# Fitting a nanobody to a cupin surface

A lone tyrosine is the only aromatic residue in this binding site, a patch of strands and loops dominated by alanine and valine. It belongs to the target, a cupin type-1 domain-containing protein from unclassified Nitrososphaerota, possibly shown here as a single domain. All structures and binding effects described below are computed predictions, not measurements.

Target sequence: MAGRGASQRARPEYFTGRVRLVEAARAGRGEATRVFDVRFYAGARTKLHSHTGPQVLVATAGSGSLVTYRRAGSRIVRVSRTRLSPGTAAYIPAGQLHTHGSTSAARMFSHIAVNLPARAGRESEAAWYDSDLSTYATRI

Starting nanobody: EVQLVESGGGLVQAGGSLRLSCVASGITVSTSSLAWYRQPPGNERDWVATIVYAFTVYADSVKGRFTVSRDNAKNTLYLQMNSLEPEDTATYYCWDIRRQIWGQGTLVTVSS

Here is the predicted structure of the unmutated complex.
């Protein structure tokens, strides 16, 4: 029997503002795929990160964006920006540096995140970088 | 090369049912991230549903009436549409999320 997990406040070192997460039910015992219902308040966003497995975002409410980046030597260079409105789905490859979150200080942004398995069927893991979006924006 | 081919559209009376198919080549439907969209006449494309592995998300306007499923042997994605309303009239598209590839669309007309 699968059920909805308790709502949790996201760890502040990984986000620029208030974010809440609820893990949705897993597909089965031992399933490496994980699914989250994520809410970003008042313009909050993730900080820069990547996952060891692919991730799919499905926007469900509000207005958000996905920004992707690449390394160029010691710099981080912005590659793309995709608007996330209800119904938009975005595929993020394993290892892809990105940020995402709200684009509206007035409204919440929410999405479903599907974290697909990494190599050898292992659970996907996030790697976080100690930066903020304004620092990377000025370098790009 | 990846191709998505929709079929199964047609004219149906309100309250009726219809099943759309999206036959894929160049990808494996069972492990792909896919979506259904629709474009009502004279309007922008609207999201209908997304399937990622065993997880499916539906737009509020179709929840409870539409169901997405797959037939892995036929490499086909389905959209089962029940309790159709005139507002469901649209061209329906299959969409590969990772590769950003659309099918050609199949027209559904719901008469009152």
């Amino acid at each position: 029997m699968a059920g909805r997990g308790a709502s949790q406040r996201a760890r502040p070192e990984y986000f620029t503002g208030r974010v809440r997460l609820v893990e949705a039910a897993r597909a089965g015992r031992g399933e490496a795929t994980r699914v989250f219902d994520v809410r970003f308040y008042a313009g909050a966003r993730t900080k820069l990160h990547s996952h060891t497995g692919p991730q799919v975002l499905v926007a469900t409410a509000g207005s958000g964006s996905l920004v992707t980046y690449r390394r160029a030597g010691s710099r981080i260079v912005r590659v793309s920006r995709t608007r996330l409105s209800p119904g938009t789905a975005a595929y993020i490859p394993a290892g892809q540096l990105h940020t995402h979150g709200s684009t509206s200080a007035a409204r919440m942004f929410s999405h479903i995140a599907v974290n697909l398995p990494a190599r050898a069927g292992r659970e996907s893991e996030a790697a976080w970088y100690d930066s903020d979006l304004s620092t990377y924006a000025t370098r790009i | 090369e990846v191709q998505l081919v929709e079929s199964g559209g047609g004219l149906v009376q309100a309250g009726g049912s219809l099943r759309l198919s999206c036959v894929a080549s160049g990808i494996t439907v069972s492990t792909s991230s896919l979506a259904w969209y629709r474009q009502p006449p004279g309007n922008e494309r609207d999201w209908v549903a997304t399937i990622v592995y065993a997880f499916t998300v539906y737009a509020d306007s179709v929840k409870g009436r539409f169901t997405v499923s797959r037939d892995n042997a036929k490499n086909t994605l389905y959209l089962q549409m029940n309790s159709l309303e005139p507002e469901d009239t649209a061209t329906y598209y299959c969409w590969d999320i990772r590769r950003q590839i659309w099918g050609q669309g199949t027209l559904v007309t719901v008469s009152s």

Numbering runs sequentially along each chain, not by an antibody scheme. Each variant is compared with the parent, the best design up to that point.

## I97->V

Q: Imagine a binder that differs from the parent only by I97->V, in CDR3. How would its affinity compare?

A: Its predicted affinity is higher, and it becomes the parent. I97 packs against the target's A89 and A90, while the shorter valine touches only A89. The contacts do not explain the gain, though a smaller hydrophobic group may sit more easily against this strand.

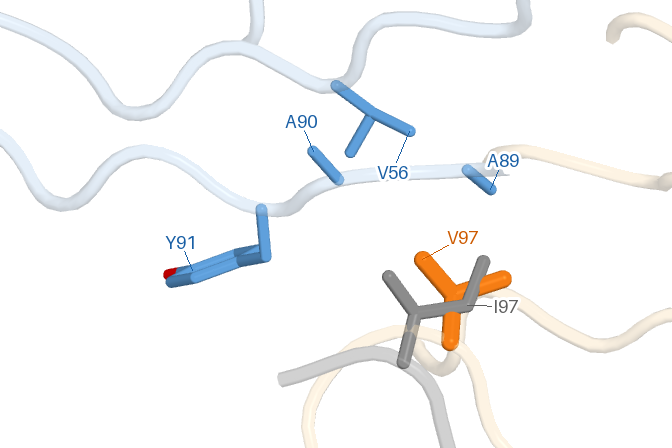
I97->V beside the target's A89 and A90, with the old side chain gray, the new one orange and target residues blue. These views use one predicted model apiece and draw its polar contacts as dashes; the text counts only contacts that most of the models share.

## Y53->L

Q: Were the binder to carry Y53->L, in CDR2, how would it fare?

A: It is predicted to do worse and is dropped. Y53 rests against the target's T33 and L116, but the leucine variant has no reliable modelled position. Leucine may be a poor substitute for a flat ring here.

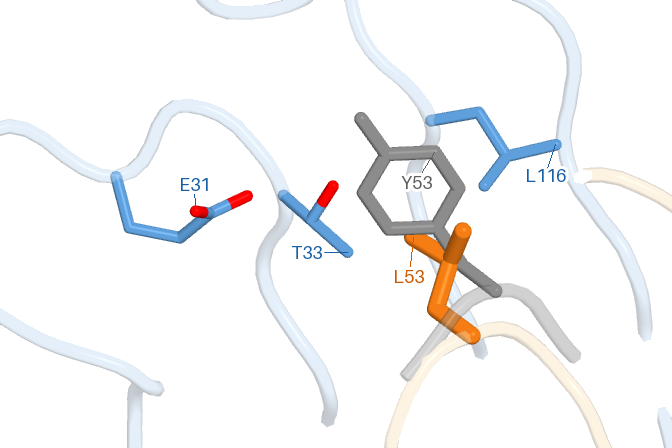
Y53->L near the target's E31, T33 and L116.

## Y53->W

Q: If the Y53->W variant were made, would it lose grip on the target?

A: Yes, its predicted grip loosens, so tyrosine stays. Again the binder cannot be placed with confidence. Aromatic character alone seems insufficient, and the double ring may be too bulky beside the target's T33 and L116.

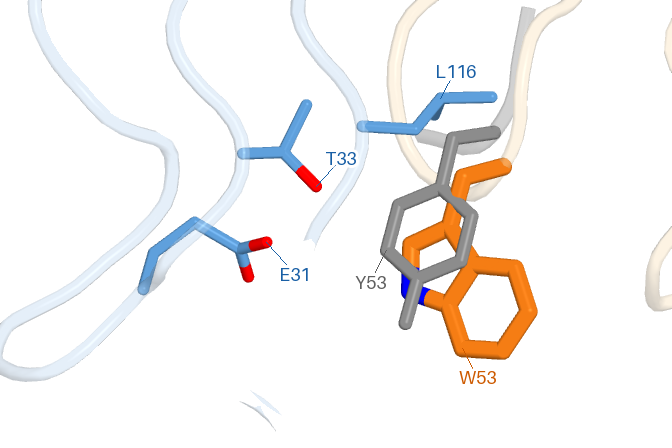
Y53->W near the target's E31, T33 and L116.

## S33->V

Q: Is binding lower or higher after S33->V, in CDR1?

A: Lower, by prediction, and serine stays. The binder's S33 only grazes the target's V56. Valine might seem a natural partner, but the variant's placement is uncertain, perhaps because a branched side chain lacks room.

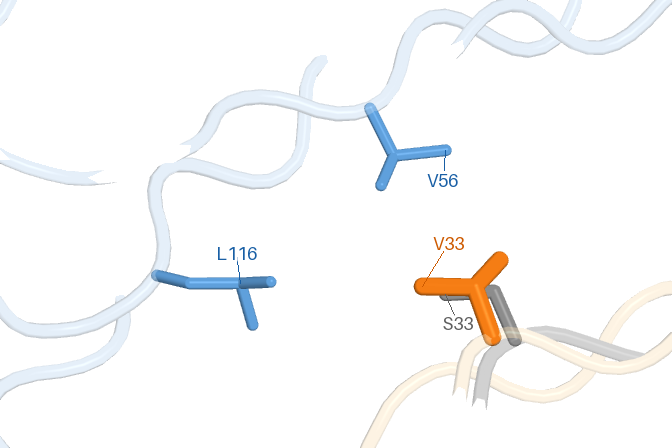
S33->V near the target's V56 and L116.

## R98->K

Q: Suppose the only change is R98->K, in CDR3. How would affinity compare?

A: Predicted affinity is roughly unchanged, and the parent keeps arginine. Both residues lie against the target's Y91, suggesting that either long, positively charged side chain can serve this ring.

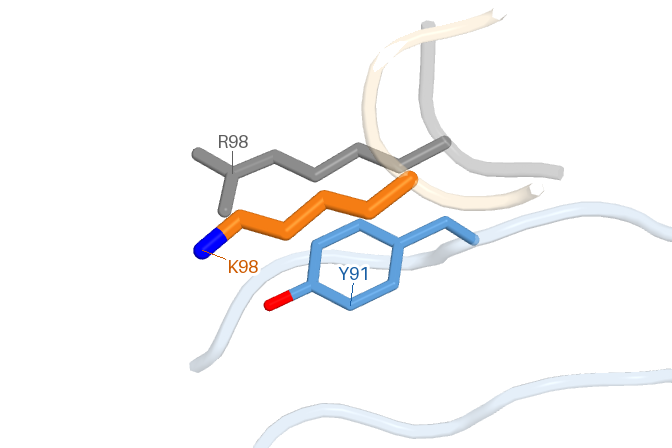
R98->K beside the target's Y91.

## V57->W

Q: How would a binder carrying V57->W, in CDR2, fare against the target?

A: It is expected to be on par with the parent and is not adopted. The binder's V57 touches the target's I112, and tryptophan adds V58 and V114.

Elsewhere, the binder's F55 trades I112 for A25 and A27, its V97 gains A90, and its T50 loses V58. The larger ring seems to rearrange the packing without improving it.

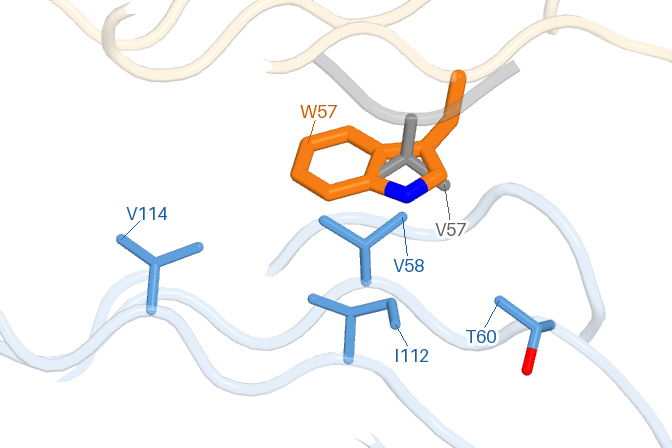
V57->W among the target's V58, I112 and V114.

## F55->Y

Q: Would F55->Y, in CDR2, cost the binder any grip?

A: No, its predicted grip tightens, and this variant becomes the parent. Tyrosine keeps phenylalanine's contacts with the target's V35 and I112 and also reaches A25. No hydrogen bond appears for the hydroxyl, so the extra reach may be what helps in this parent.

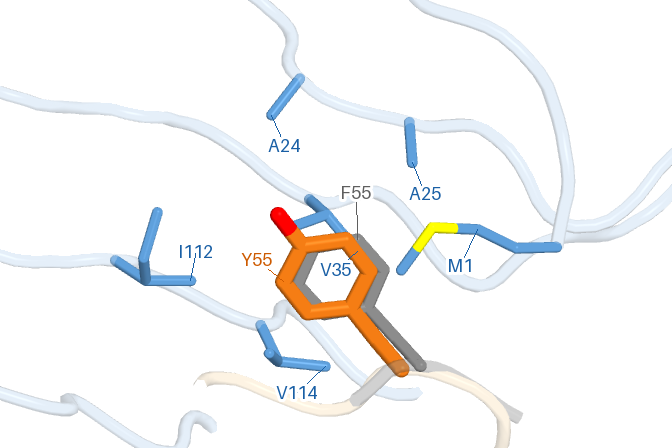
F55->Y among the target's A25, V35 and I112.

## T50->F and V57->E

Q: Is binding lower or higher after T50->F and V57->E together, both in CDR2?

A: It is predicted to be far lower, and both changes are discarded. In the parent, both residues touch the target's V58, and V57 also meets I112. The variant finds no dependable binding position. Phenylalanine could crowd the strand, or glutamate could bury a charge against hydrophobic residues, but the two effects cannot be separated.

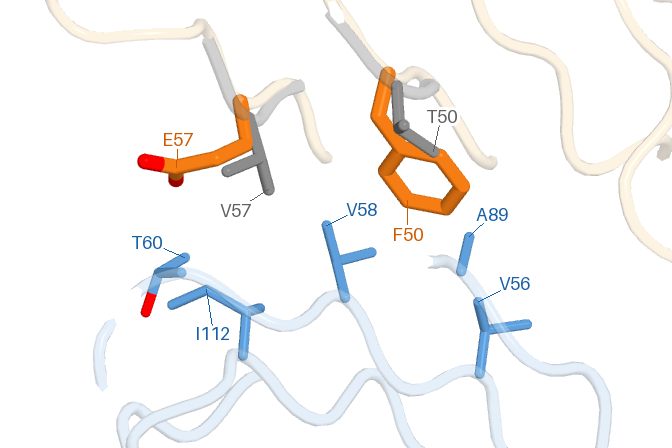
T50->F and V57->E near the target's V58 and I112, with the variant laid onto the parent's pose.

## Y55->L and T56->G

Q: Picture the parent with Y55->L and T56->G in CDR2. How would its affinity compare?

A: Predicted affinity is lower, so neither change is kept. Leucine retains the target's I112 but loses A25 and V35. The binder's position 56 makes no stable contact as either threonine or glycine. Lost ring packing is a plausible cause, although glycine could also loosen the loop.

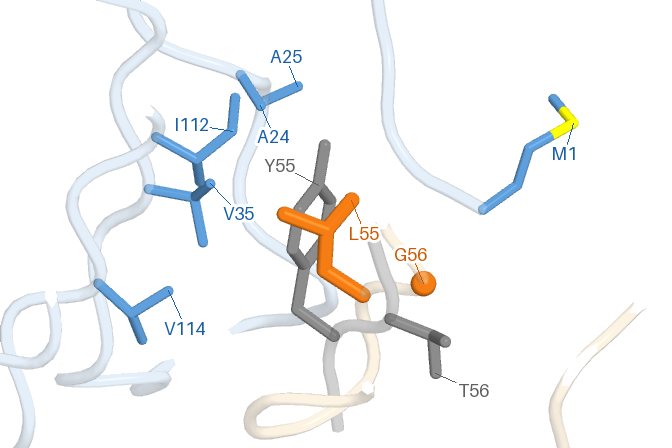
Y55->L and T56->G, with the target's A25, V35 and I112.

## Y53->L alongside Y55

Q: Were the current parent, with its Y55, to carry Y53->L, how would it fare?

A: It is predicted to fare worse and is set aside. Leucine keeps the target's T33 but loses L116. The binder's V52 and V57 also lose the target's V56 and V58, respectively, while its W95 picks up A89. A ring at 53 may help seat the whole loop.

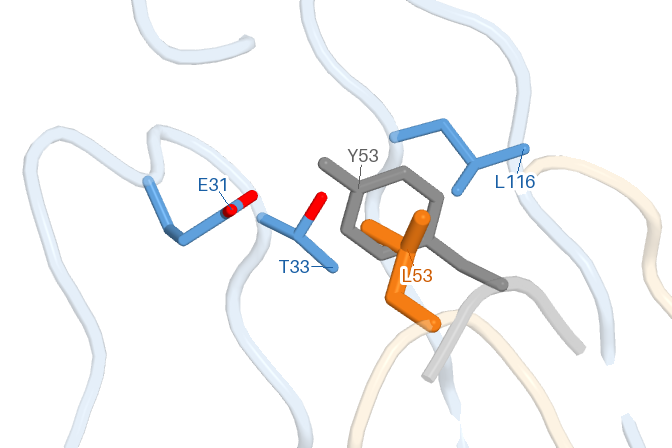
Y53->L beside the target's T33 and L116.

## Y53->H and A54->W

Q: If the variant with Y53->H and A54->W in CDR2 were made, would it lose grip?

A: No, its predicted grip tightens greatly, and it becomes the parent. Histidine preserves the packing against the target's T33 and L116 and adds a hydrogen bond to T33.

A54 has no lasting contact, whereas tryptophan spreads over the target's A25, R26, A27, E31, T33 and V35 and hydrogen bonds to E31. A broad ring with a hydrogen bond donor plausibly suits this partly polar, mostly loop surface. Still, the gain belongs to the pair, since neither change is made alone.

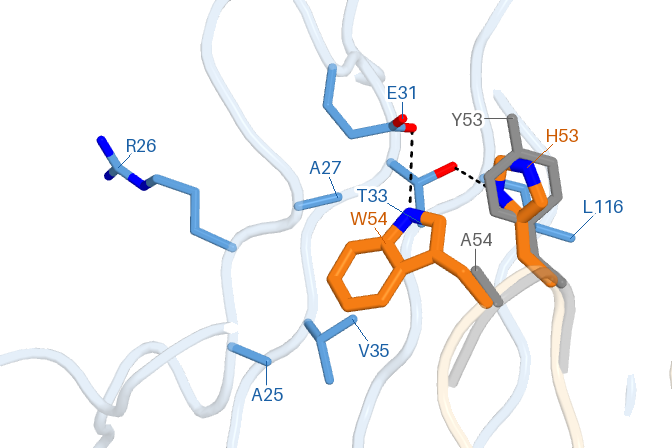
Y53->H and A54->W among the target's A25, R26, A27, E31, T33, V35 and L116.

## Y55->F

Q: Is binding lower or higher after Y55->F in this parent?

A: Neither: the prediction is essentially the same, and tyrosine stays. Phenylalanine now reaches the target's A25 as well as V35 and I112, although the binder's H53 loses its packing against T33. With H53 and W54 in place, the hydroxyl appears dispensable.

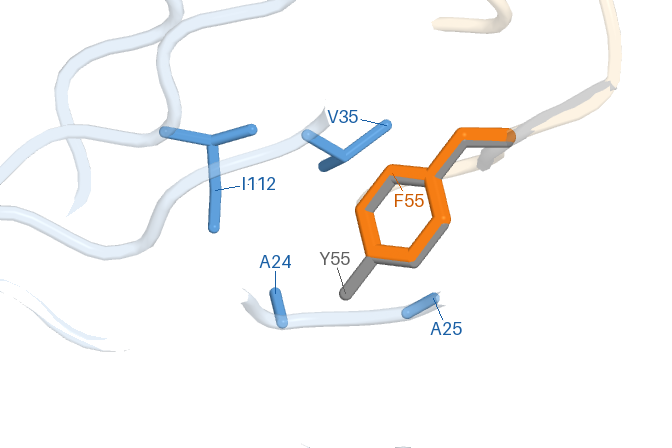
Y55->F among the target's A25, V35 and I112.

## V97->N

Q: Imagine changing only V97->N, in CDR3. How would affinity compare?

A: Predicted affinity is far lower, so valine remains. Asparagine still touches the target's A89 and even hydrogen bonds to its backbone, while the binder's W54 loses its packing against E31. The new bond may not repay the cost of stripping water from a polar amide.

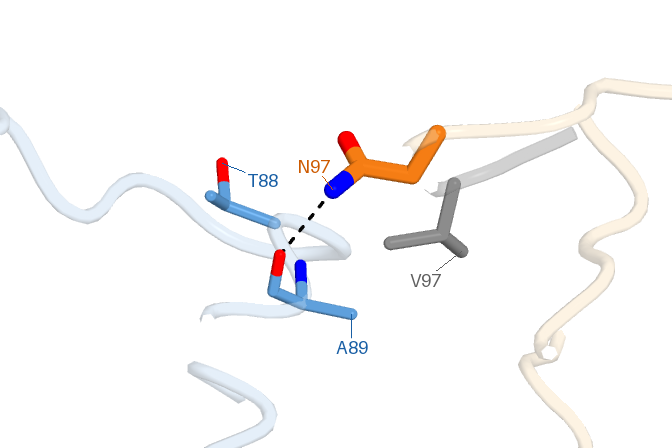
V97->N beside the target's T88 and A89, with the parent laid onto the new pose.

## W54->R

Q: Were the binder to carry W54->R, how would it fare?

A: It is expected to do far worse, and tryptophan is retained. Arginine forms a salt bridge with the target's E31 but gives up all of tryptophan's packing, from A25 through V35. This suggests that covering the surface matters more than pairing with its charge.

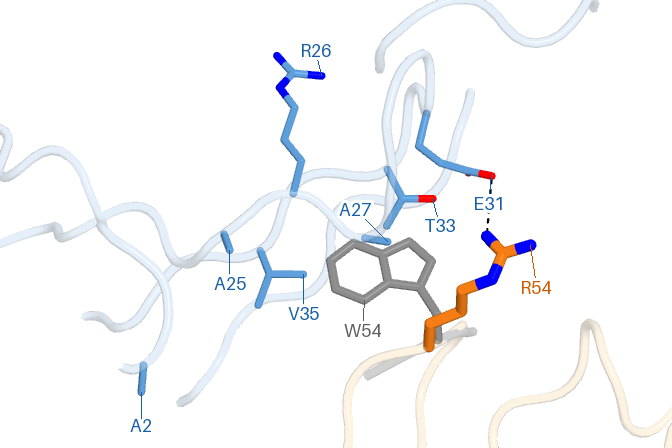
W54->R near the target's A25, A27, E31, T33 and V35.

## S33->R and V52->L

Q: Would a variant with S33->R in CDR1 and V52->L in CDR2 lose grip?

A: Yes, its predicted grip loosens greatly, and the parent stands. The binder's S33 skims the target's V56, and its V52 packs against V56 and V114. With both enlarged, no trustworthy pose emerges. Crowding or a buried charge could be responsible, but neither change can be blamed alone.

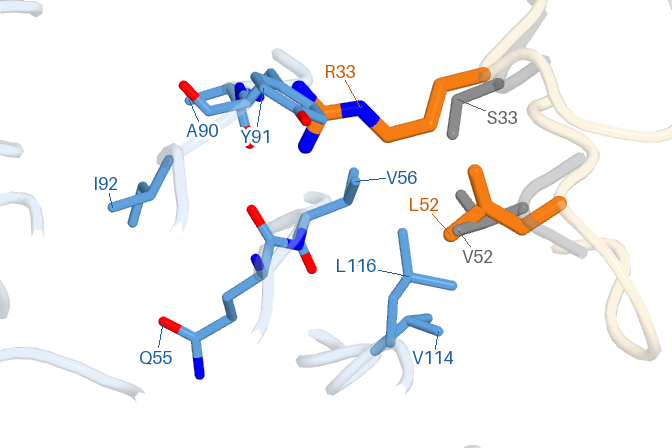
S33->R and V52->L near the target's V56 and V114, with the variant laid onto the parent's pose.

## The best design

The best design carries Y53->H, A54->W, F55->Y and I97->V. It is predicted to bind far better than the starting nanobody, with a confidently modelled interface.

Final sequence: EVQLVESGGGLVQAGGSLRLSCVASGITVSTSSLAWYRQPPGNERDWVATIVHWYTVYADSVKGRFTVSRDNAKNTLYLQMNSLEPEDTATYYCWDVRRQIWGQGTLVTVSS

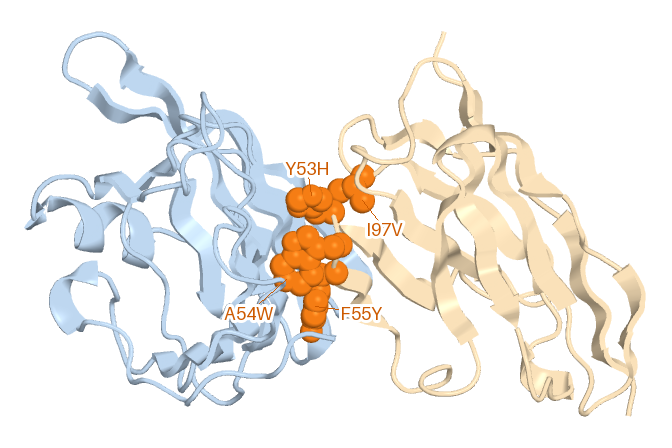
The final complex, with the target pale blue, the binder pale orange and side chains that differ from the start as orange spheres.

## What this target wants

The predictions favor three neighboring rings in the binder's CDR2. Tryptophan at 54 covers the target's surface around A25 and E31. Histidine at 53, in its company, meets T33 and L116, while tyrosine or phenylalanine at 55 spans A25, V35 and I112.

Along the target's strands, the favored design keeps the binder's compact T50, V52 and V57, with no gain from tryptophan at 57. CDR3 does best with valine at 97 against A89, and arginine or lysine at 98 against Y91. In the binder's framework, Y37 hydrogen bonds to the backbone of the target's G87 and W47 touches V58 and G87, though neither is varied.

The predictions disfavor leucine or tryptophan at binder position 53, valine at 33, and the paired changes that bring bulk and charge toward the target's V56 and V58. They also warn against giving up nonpolar packing at 54 or nonpolar character at 97 for a single salt bridge or hydrogen bond.